# Minibinder mutants against a SnoaL-like protein

The target is a SnoaL-like domain-containing protein from Pyricularia oryzae.

Target sequence: MATTPQQQTAERIIRHNKLRYLHCVDGGKIDELQELFLPSASFTFYERDGSVVNKFGLEWHFASGAAYYAFLQASVGAQPYQMIHMIDAGLFEHVSDDEVRVVWTLFYKSGPLDSLDKGHQDCGARLHETWKRVPGKDDWLLARMELRNIYARIVE

Starting binder sequence: MSLVEKMIKKAKEKGISKKKIKDIVESGLGKDIDSNALKIILFFLFEIREAIDAIANMDTEEAKEILREIKEKLKE

Predicted starting complex, target first:
């Protein structure tokens, strides 16, 4: 079935908001990103085997938009790193007029600002997201993000 | 040296400005911040290997108390 004009508009807005998020993350410009997340949003990182990422005894799950925003401030907003995130066009599923699911294929590179190769990572993942329409507006906010790791390579 | 003193020392070594530390602490003490987020914020700010087990085992009030101590230390 072909997408309707309203569905096409929703996809354009969601993609724009996702790209704005990624550009801000790449640049460490976190100040306005909280407004893209529903207060009740959740964010979870998964290992390739489907378990929640657990680094140093810390589960990588954030149960609110405020929590994820605070995490971004402490991580990409404060760290002396360079990074770039790339996504594809996304596979959209229109659950309802007010709820859209999308799967993005994500590649990203990151590493220390003072080296072009030592300590750098090449990572690939699938992002499974749910976006919800702002009541009474033609705008969309992130309700759920699941980053499912596929590929990781550390360059020494 | 106390855990809070080690944390502030590490953040300075990483070049994280006093203003950014204050902003992050205020966000962590805000509404709707879950226990996992608090622990991960403390970990990323400081990346103190010897404190990892202590951070992982903190409850919510213990993590908030650390953030409040950091806030007080930064006034001076």
């Amino acid at each position: 079935m072909a997408t309707t004009p309203q569905q096409q508009t929703a996809e354009r807005i969601i993609r724009h908001n996702k790209l704005r998020y990624l550009h801000c993350v790449d640049g460490g410009k976190i100040d306005e990103l909280q407004e893209l997340f529903l207060p009740s949003a959740s964010f979870t990182f998964y290992e390739r085997d489907g378990s929640v990422v657990n680094k140093f005894g810390l589960e990588w799950h954030f149960a609110s938009g405020a929590a994820y925003y605070a995490f971004l401030q402490a991580s990409v907003g404060a760290q002396p790193y360079q990074m770039i995130h790339m996504i594809d066009a996304g596979l959209f599923e229109h659950v309802s007029d007010d709820e859209v699911r999308v799967v993005w294929t994500l590649f990203y590179k990151s590493g220390p600002l003072d080296s072009l190769d030592k300590g750098h990572q090449d990572c690939g993942a699938r992002l499974h997201e749910t976006w919800k329409r702002v009541p009474g507006k033609d705008d969309w906010l992130l309700a759920r993000m699941e980053l499912r790791n596929i590929y990781a390579r550390i360059v020494e | 040296m106390s855990l809070v003193e080690k944390m502030i020392k590490k953040a300075k070594e990483k070049g994280i400005s006093k203003k950014k530390i204050k902003d992050i602490v205020e966000s962590g003490l805000g509404k709707d911040i879950d226990s996992n987020a608090l622990k991960i914020i403390l970990f990323f700010l400081f990346e103190i290997r010897e404190a990892i087990d202590a951070i992982a085992n903190m409850d919510t009030e213990e993590a908030k108390e650390i953030l409040r101590e950091i806030k007080e230390k930064l006034k001076e």

All structures and binding changes here are computed predictions, not measurements.

## S35K

Does the S35K mutant bind the target less or more avidly than the starting design, our baseline?

Prediction: About equally avidly.

Binder Ser35, in helix 3, has no stable contact with the target, and neither does lysine. The longer, positively charged side chain apparently finds nothing to engage or disturb. The baseline stays.

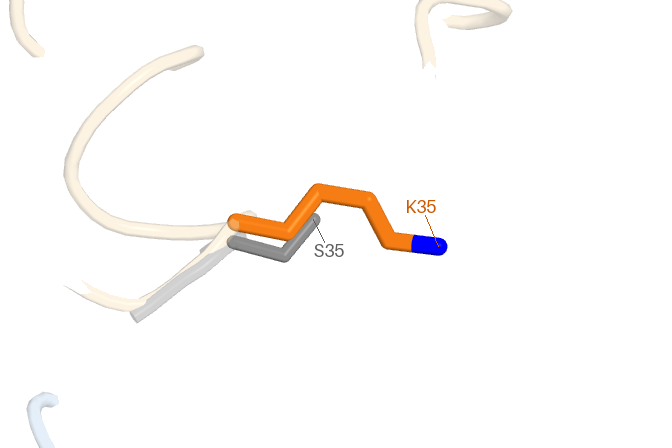
S35K, with the old side chain gray and the new one orange; target residues are blue in close-ups, but none is near enough here. Only one of the repeated predictions is pictured each time, with dashes for its possible hydrogen bonds; the text counts only contacts that most of the models share.

## F43I

With F43I, would the binder hold the target more firmly?

Prediction: No, about as firmly as before.

Binder Phe43 in helix 3 rests against target Phe56. Isoleucine preserves that contact, although binder Phe44 loses touch with target Ala74. An aliphatic side chain seems able to stand in for the ring, but it brings no gain and is not carried forward.

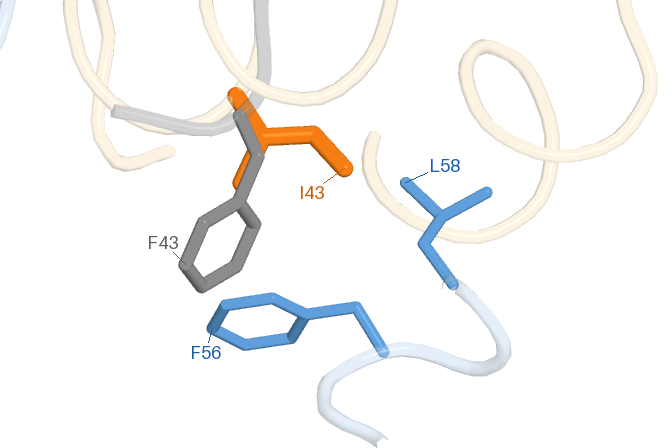
F43I beside target Phe56 and Leu58.

## D32E

True or false: D32E changes how well the binder holds the target.

Prediction: True, it is expected to bind less well.

Binder Asp32, in a loop, hydrogen-bonds through its backbone to target Ser64. Glutamate keeps both that bond and the negative charge, so the contacts do not explain the decline. The shorter aspartate may suit the loop's shape better, and it stays.

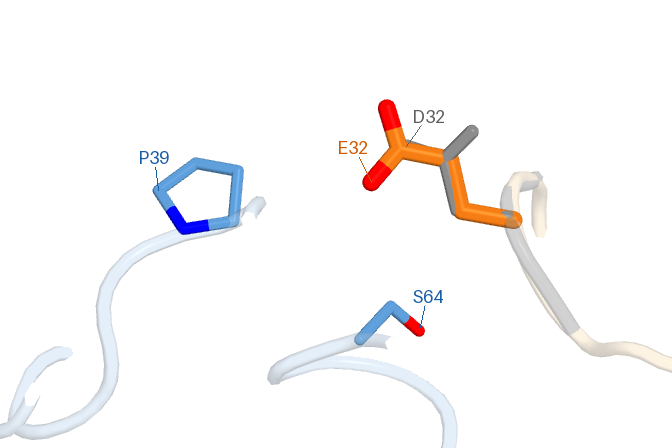
D32E with target Pro39 and Ser64.

## D34E, K39D and F43Y

Would you keep or drop a mutant carrying D34E, K39D and F43Y?

Prediction: Drop it; modelled binding suffers badly.

In the baseline, binder loop residue Asp34 touches target Ala63 and hydrogen-bonds to its backbone, while Lys39 and Phe43 in helix 3 meet target Leu58 and Phe56, respectively. The mutant cannot be placed reliably on the target. The longer acid, the reversed charge or the added hydroxyl could each be responsible.

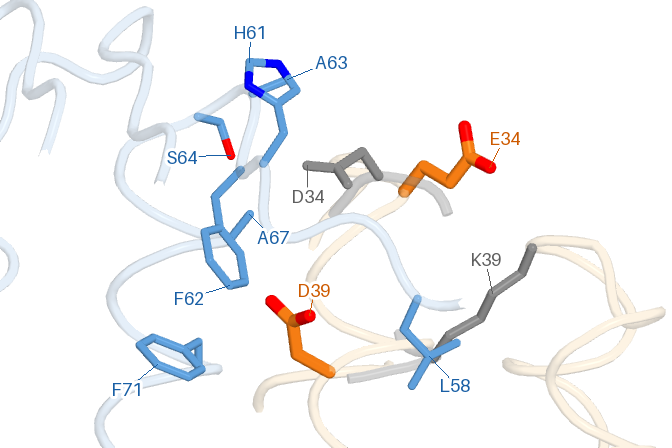
D34E and K39D laid onto the baseline's pose, with target residues including Leu58 and Ala63.

## S27T, I41V and F44L

Should S27T, I41V and F44L go into an affinity-maturation round?

Prediction: Yes; together they boost computed binding.

In binder helix 2, Thr27 keeps serine's contact with target Ala70 and hydrogen bond to Gln73, and now also packs against Gln73. In helix 3, the smaller Val41 still covers target Ala70 and Ala74. Binder Leu44 retains target Phe71 and Ala74 and a backbone hydrogen bond to Gln79, but gives up Trp60 and Ser75.

Elsewhere, binder Leu45 gains target Ala74, binder Ile40 loses target Phe71, and the hydrogen bonds from binder Lys14 and Asp34 disappear. Smaller side chains may fit this alanine-rich target helix better, though no single replacement can take the credit. This mutant becomes the baseline.

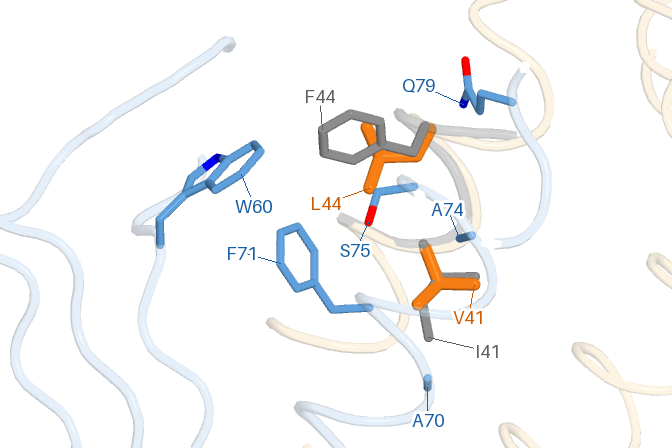
F44L and I41V with target residues including Ala70, Phe71 and Ala74.

## L3A, K39Y and L44A

If L3A, K39Y and L44A were made, would you call the result a stronger or weaker binder?

Prediction: Much weaker.

Binder Leu3 in helix 1 has no lasting target contact, whereas Lys39 meets target Leu58, and Leu44 meets target Phe71 and Ala74. No dependable binding arrangement emerges for the mutant. The alanines may remove useful hydrophobic bulk and tyrosine may fit poorly, but the effects cannot be separated. All three are discarded.

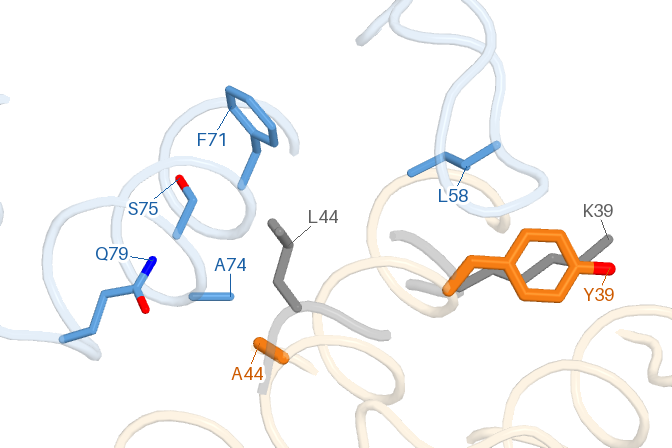
L44A and K39Y with target residues including Leu58, Phe71 and Ala74.

## M7L

Does the M7L mutant bind less or more avidly than the baseline?

Prediction: Far less avidly.

Binder Met7 in helix 1 makes no consistent target contact, yet with leucine the binder's placement becomes uncertain. The contacts offer no explanation. Perhaps a branched side chain upsets packing between the binder's own helices. Met7 stays.

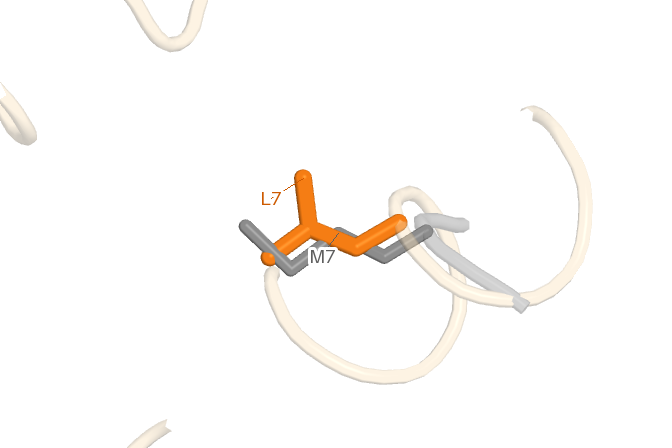
M7L, with no target residue close enough to draw.

## K14D

With K14D, would the binder grip the target more firmly?

Prediction: No, much less firmly.

Binder Lys14 in helix 1 only grazes target Gln79. Aspartate loses that touch, and binder Leu44 loses its backbone hydrogen bond to Gln79, while binder Ile52 gains contact with target Phe56. These changes look modest for so large a drop, so the charge reversal itself may matter. The baseline keeps lysine.

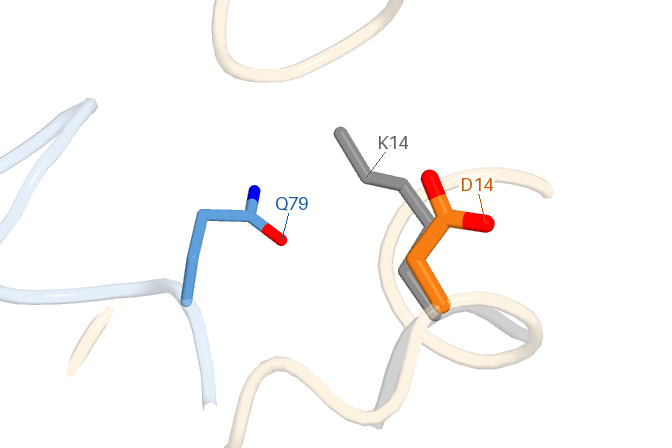
K14D near target Gln79.

## I40Y

True or false: with I40Y, the binder holds the target at least as well as the baseline does.

Prediction: False; it is expected to bind far less well.

Binder Ile40 in helix 3 nestles among target Leu58, Trp60 and Phe62, a hydrophobic cluster in a loop. Tyrosine yields no credible bound structure. Its long ring and polar hydroxyl probably do not fit where the compact isoleucine does, and Ile40 remains.

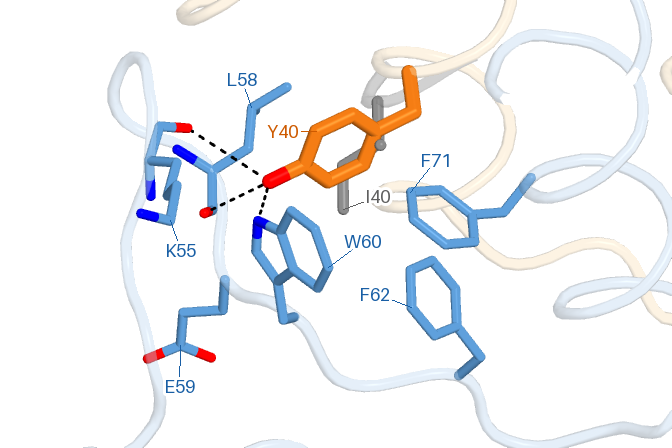
I40Y among target residues including Leu58, Trp60 and Phe62.

## D34F, F43Y and L44Q

Would you keep or drop the combination of D34F, F43Y and L44Q?

Prediction: Drop it; computed binding falls sharply.

Binder Asp34 brushes target Ala63 and Ala67, Phe43 meets target Phe56, and Leu44 lies against target Phe71 and Ala74. The mutant's position is too uncertain to assign contacts. Polar glutamine on that nonpolar patch is a plausible cause, but so are the new ring in the loop and the hydroxyl at position 43.

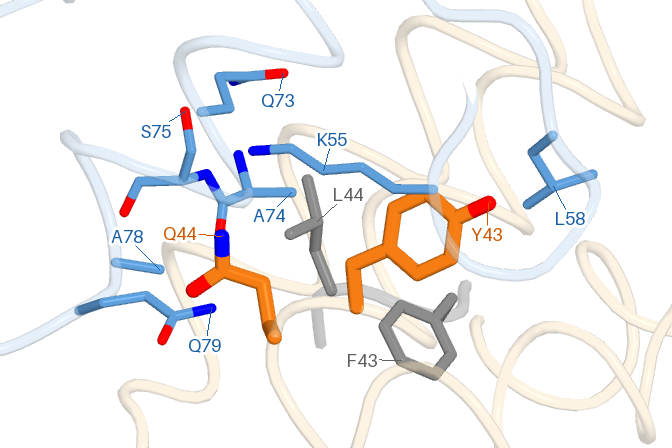
L44Q and F43Y laid onto the baseline's pose, with target residues including Leu58, Ala74 and Gln79.

## K20R, V41I and L45Y

Do K20R, V41I and L45Y belong in an affinity-maturation round?

Prediction: No; they severely undermine modelled binding.

Binder Lys20 in helix 2 hydrogen-bonds to the backbone of target Gly77, while Val41 and Leu45 in helix 3 converge on target Ala74. The mutant has no trustworthy placement. Enlarging both neighbours may crowd that alanine, although the starting design accommodates Ile41, and arginine could also contribute. The baseline stands.

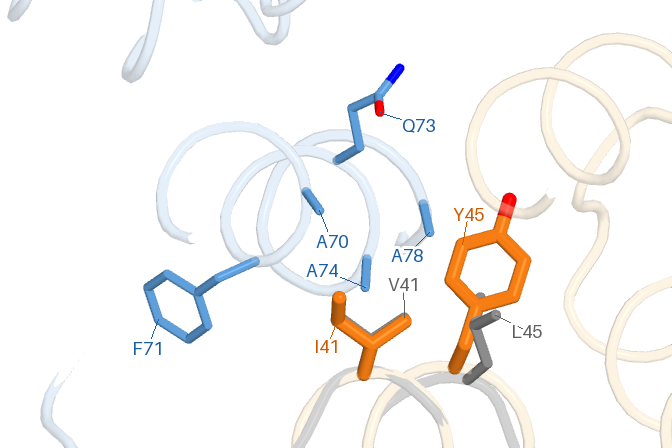
V41I and L45Y with target residues including Ala70, Ala74 and Ala78.

## E47N

Would E47N make a stronger or weaker binder?

Prediction: Stronger.

Neither glutamate nor asparagine at this binder loop position makes a persistent target contact, so direct interactions do not account for the gain. Removing a negative charge may help, or asparagine may favor the local turn. E47N joins the baseline.

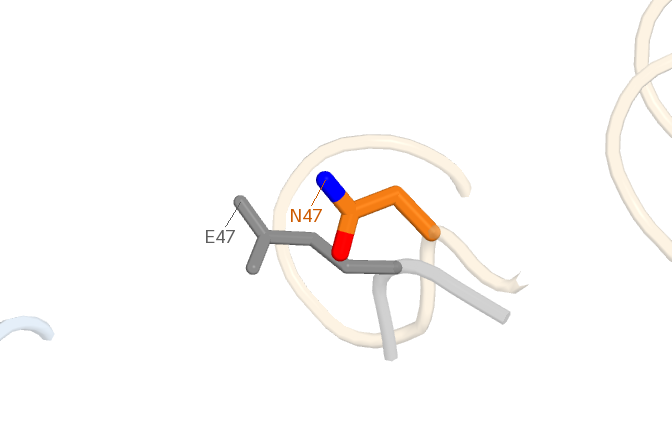
E47N, with no target residue near enough to show.

## T60S

Does the T60S mutant bind less or more avidly than this new baseline?

Prediction: About equally avidly.

Binder Thr60 in helix 5 does not steadily engage the target, nor does serine. The replacement keeps the hydroxyl and removes only a methyl group, which seems to matter little here. Threonine is retained.

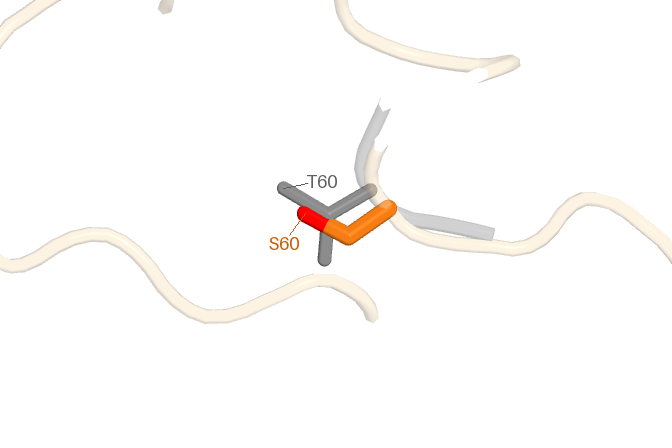
T60S, with no target residue within drawing range.

## F43L

With F43L, would the binder hold on more firmly?

Prediction: No, about as firmly as the baseline.

Binder Phe43 now touches both target Phe56 and Leu58, while leucine reaches only Phe56. As with isoleucine earlier, hydrophobic contact with Phe56 seems sufficient without an aromatic ring. The baseline is unchanged.

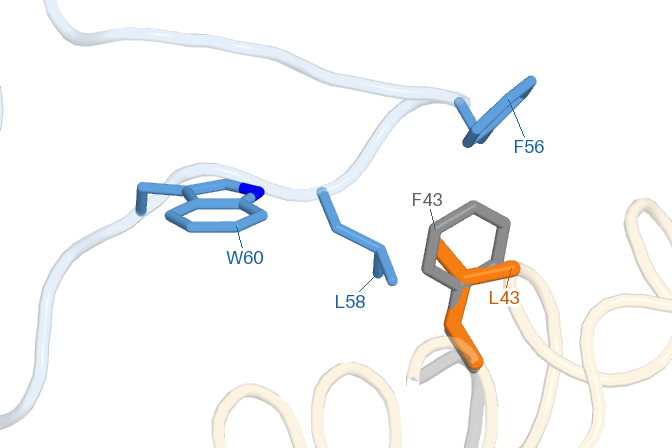
F43L beside target Phe56, Leu58 and Trp60.

## N36A, V41A and K71L

True or false: with N36A, V41A and K71L, the binder holds the target at least as well as before.

Prediction: False; it is expected to bind much less well.

Binder Asn36 in helix 3 hydrogen-bonds to the backbone of target Glu59 and His61, and Val41 covers target Ala70 and Ala74. Binder Lys71 in helix 5 has no regular target partner. No reliable complex is found for the mutant. Losing the asparagine's amide and shrinking the valine are both plausible causes, but neither is tested alone. None of the three is kept.

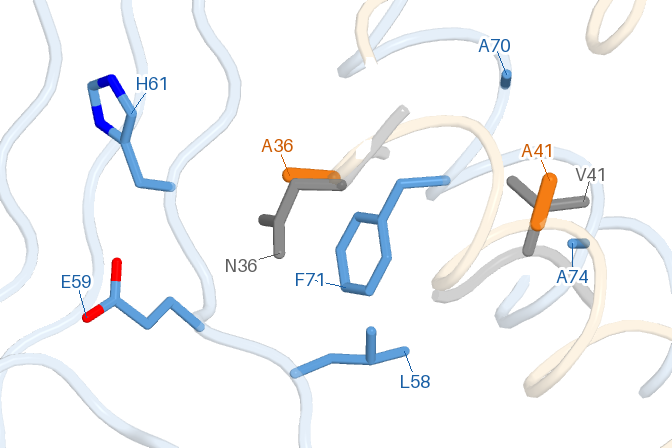
N36A and V41A with target residues including Glu59, His61, Ala70 and Ala74.

## K39V

Would you keep the K39V mutant or drop it?

Prediction: Drop it; modelled binding suffers.

Binder Lys39 lies against target Leu58, and so does valine, which leaves the loss unexplained by contacts. Lysine offers a flexible hydrocarbon stem with a charged tip, and the short, neutral valine may lack something that this combination supplies.

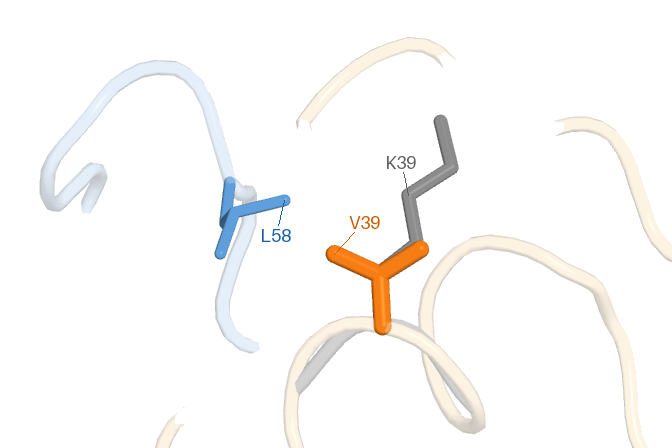
K39V beside target Leu58.

## K39L

Should K39L go into an affinity-maturation round?

Prediction: No; it greatly weakens computed binding.

Leucine might look like a natural partner for target Leu58, but putting it in place of binder Lys39 leaves no convincing docked structure. Taken with the valine result, this suggests that hydrophobicity alone is not enough, and that lysine's charge or flexibility matters. Lys39 stays.

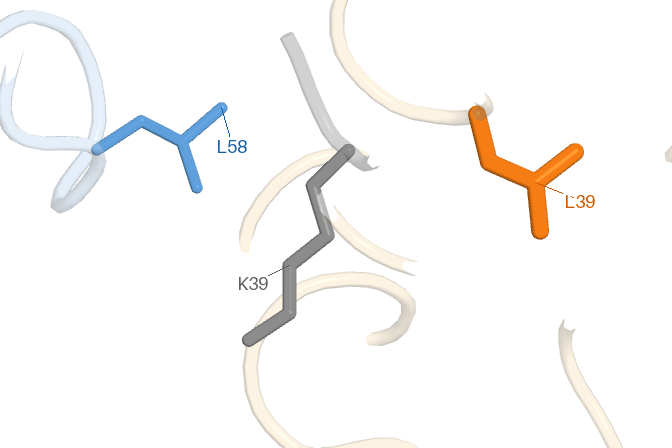
K39L laid onto the baseline's pose, beside target Leu58.

## T27I

If T27I were made, would you call the result a stronger or weaker binder?

Prediction: Stronger.

Binder Thr27 touches target Ala70 and Gln73 and hydrogen-bonds to the latter. Isoleucine gives up the bond, keeps both packing contacts and reaches target Tyr69. Binder Lys20 now hydrogen-bonds to target Gln73, while binder Leu44 loses its backbone bond to target Gln79. The broader hydrophobic contact probably pays off, with lysine providing Gln73 a new polar partner. T27I is carried forward.

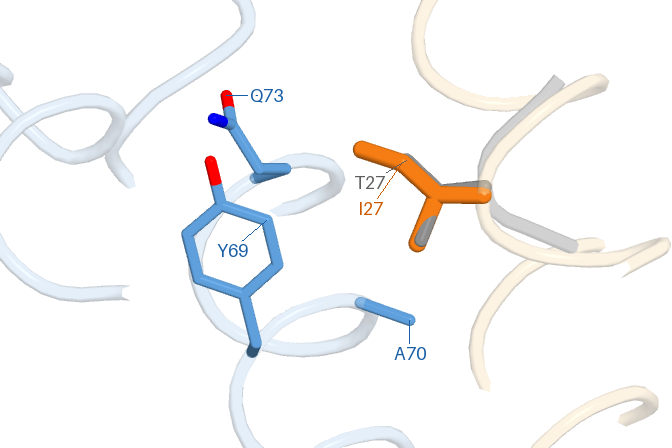
T27I with target Tyr69, Ala70 and Gln73.

## What the target wants from a binder

The best design overall carries S27I, I41V, F44L and E47N relative to the start. It is predicted to bind far better than the starting design, with a confidently modelled interface.

Final binder sequence: MSLVEKMIKKAKEKGISKKKIKDIVEIGLGKDIDSNALKIVLFLLFNIREAIDAIANMDTEEAKEILREIKEKLKE

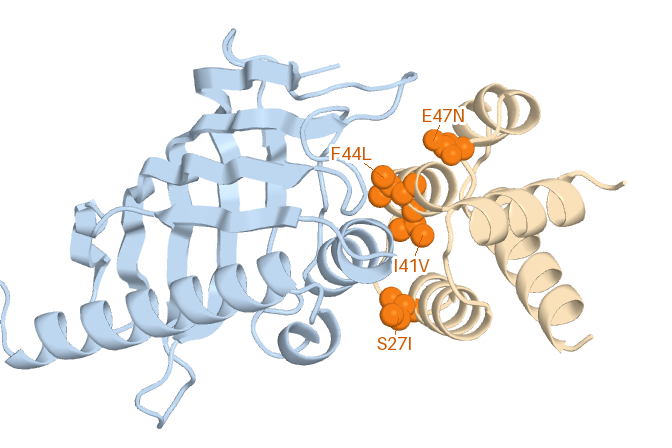
The whole final complex, with the target pale blue, the binder pale orange and side chains that differ from the start as orange spheres.

The predictions favor aliphatic side chains along the target helix that runs from Ala66 to Ala78. Binder Ile27 covers target Tyr69, Ala70 and Gln73, while binder Ile24, Val41, Leu44 and Leu45 surround target Ala74, and binder Ile33 and Ile16 cover the two ends. Against the neighbouring target loop, they favor a compact isoleucine at binder position 40 and lysine at 39. Position 43 accepts phenylalanine, isoleucine or leucine against target Phe56.

Hydrogen bonds frame this packing, running from binder Asn36 to the backbone of target Glu59 and His61, from binder Lys20 to target Gln73 and Gly77, and from the backbone of binder Asp32 to target Ser64. In the binder's loops, the predictions prefer aspartate at 32 and asparagine at 47 over glutamate at either.

They argue against tyrosine at binder position 40, valine or leucine at 39, aspartate at 14 and leucine at 7, even though positions 14 and 7 make little or no target contact. Alanine or glutamine at 44, alanine at 36 or 41 and tyrosine at 43 or 45 also deserve caution, though the evidence against these comes only from combined replacements.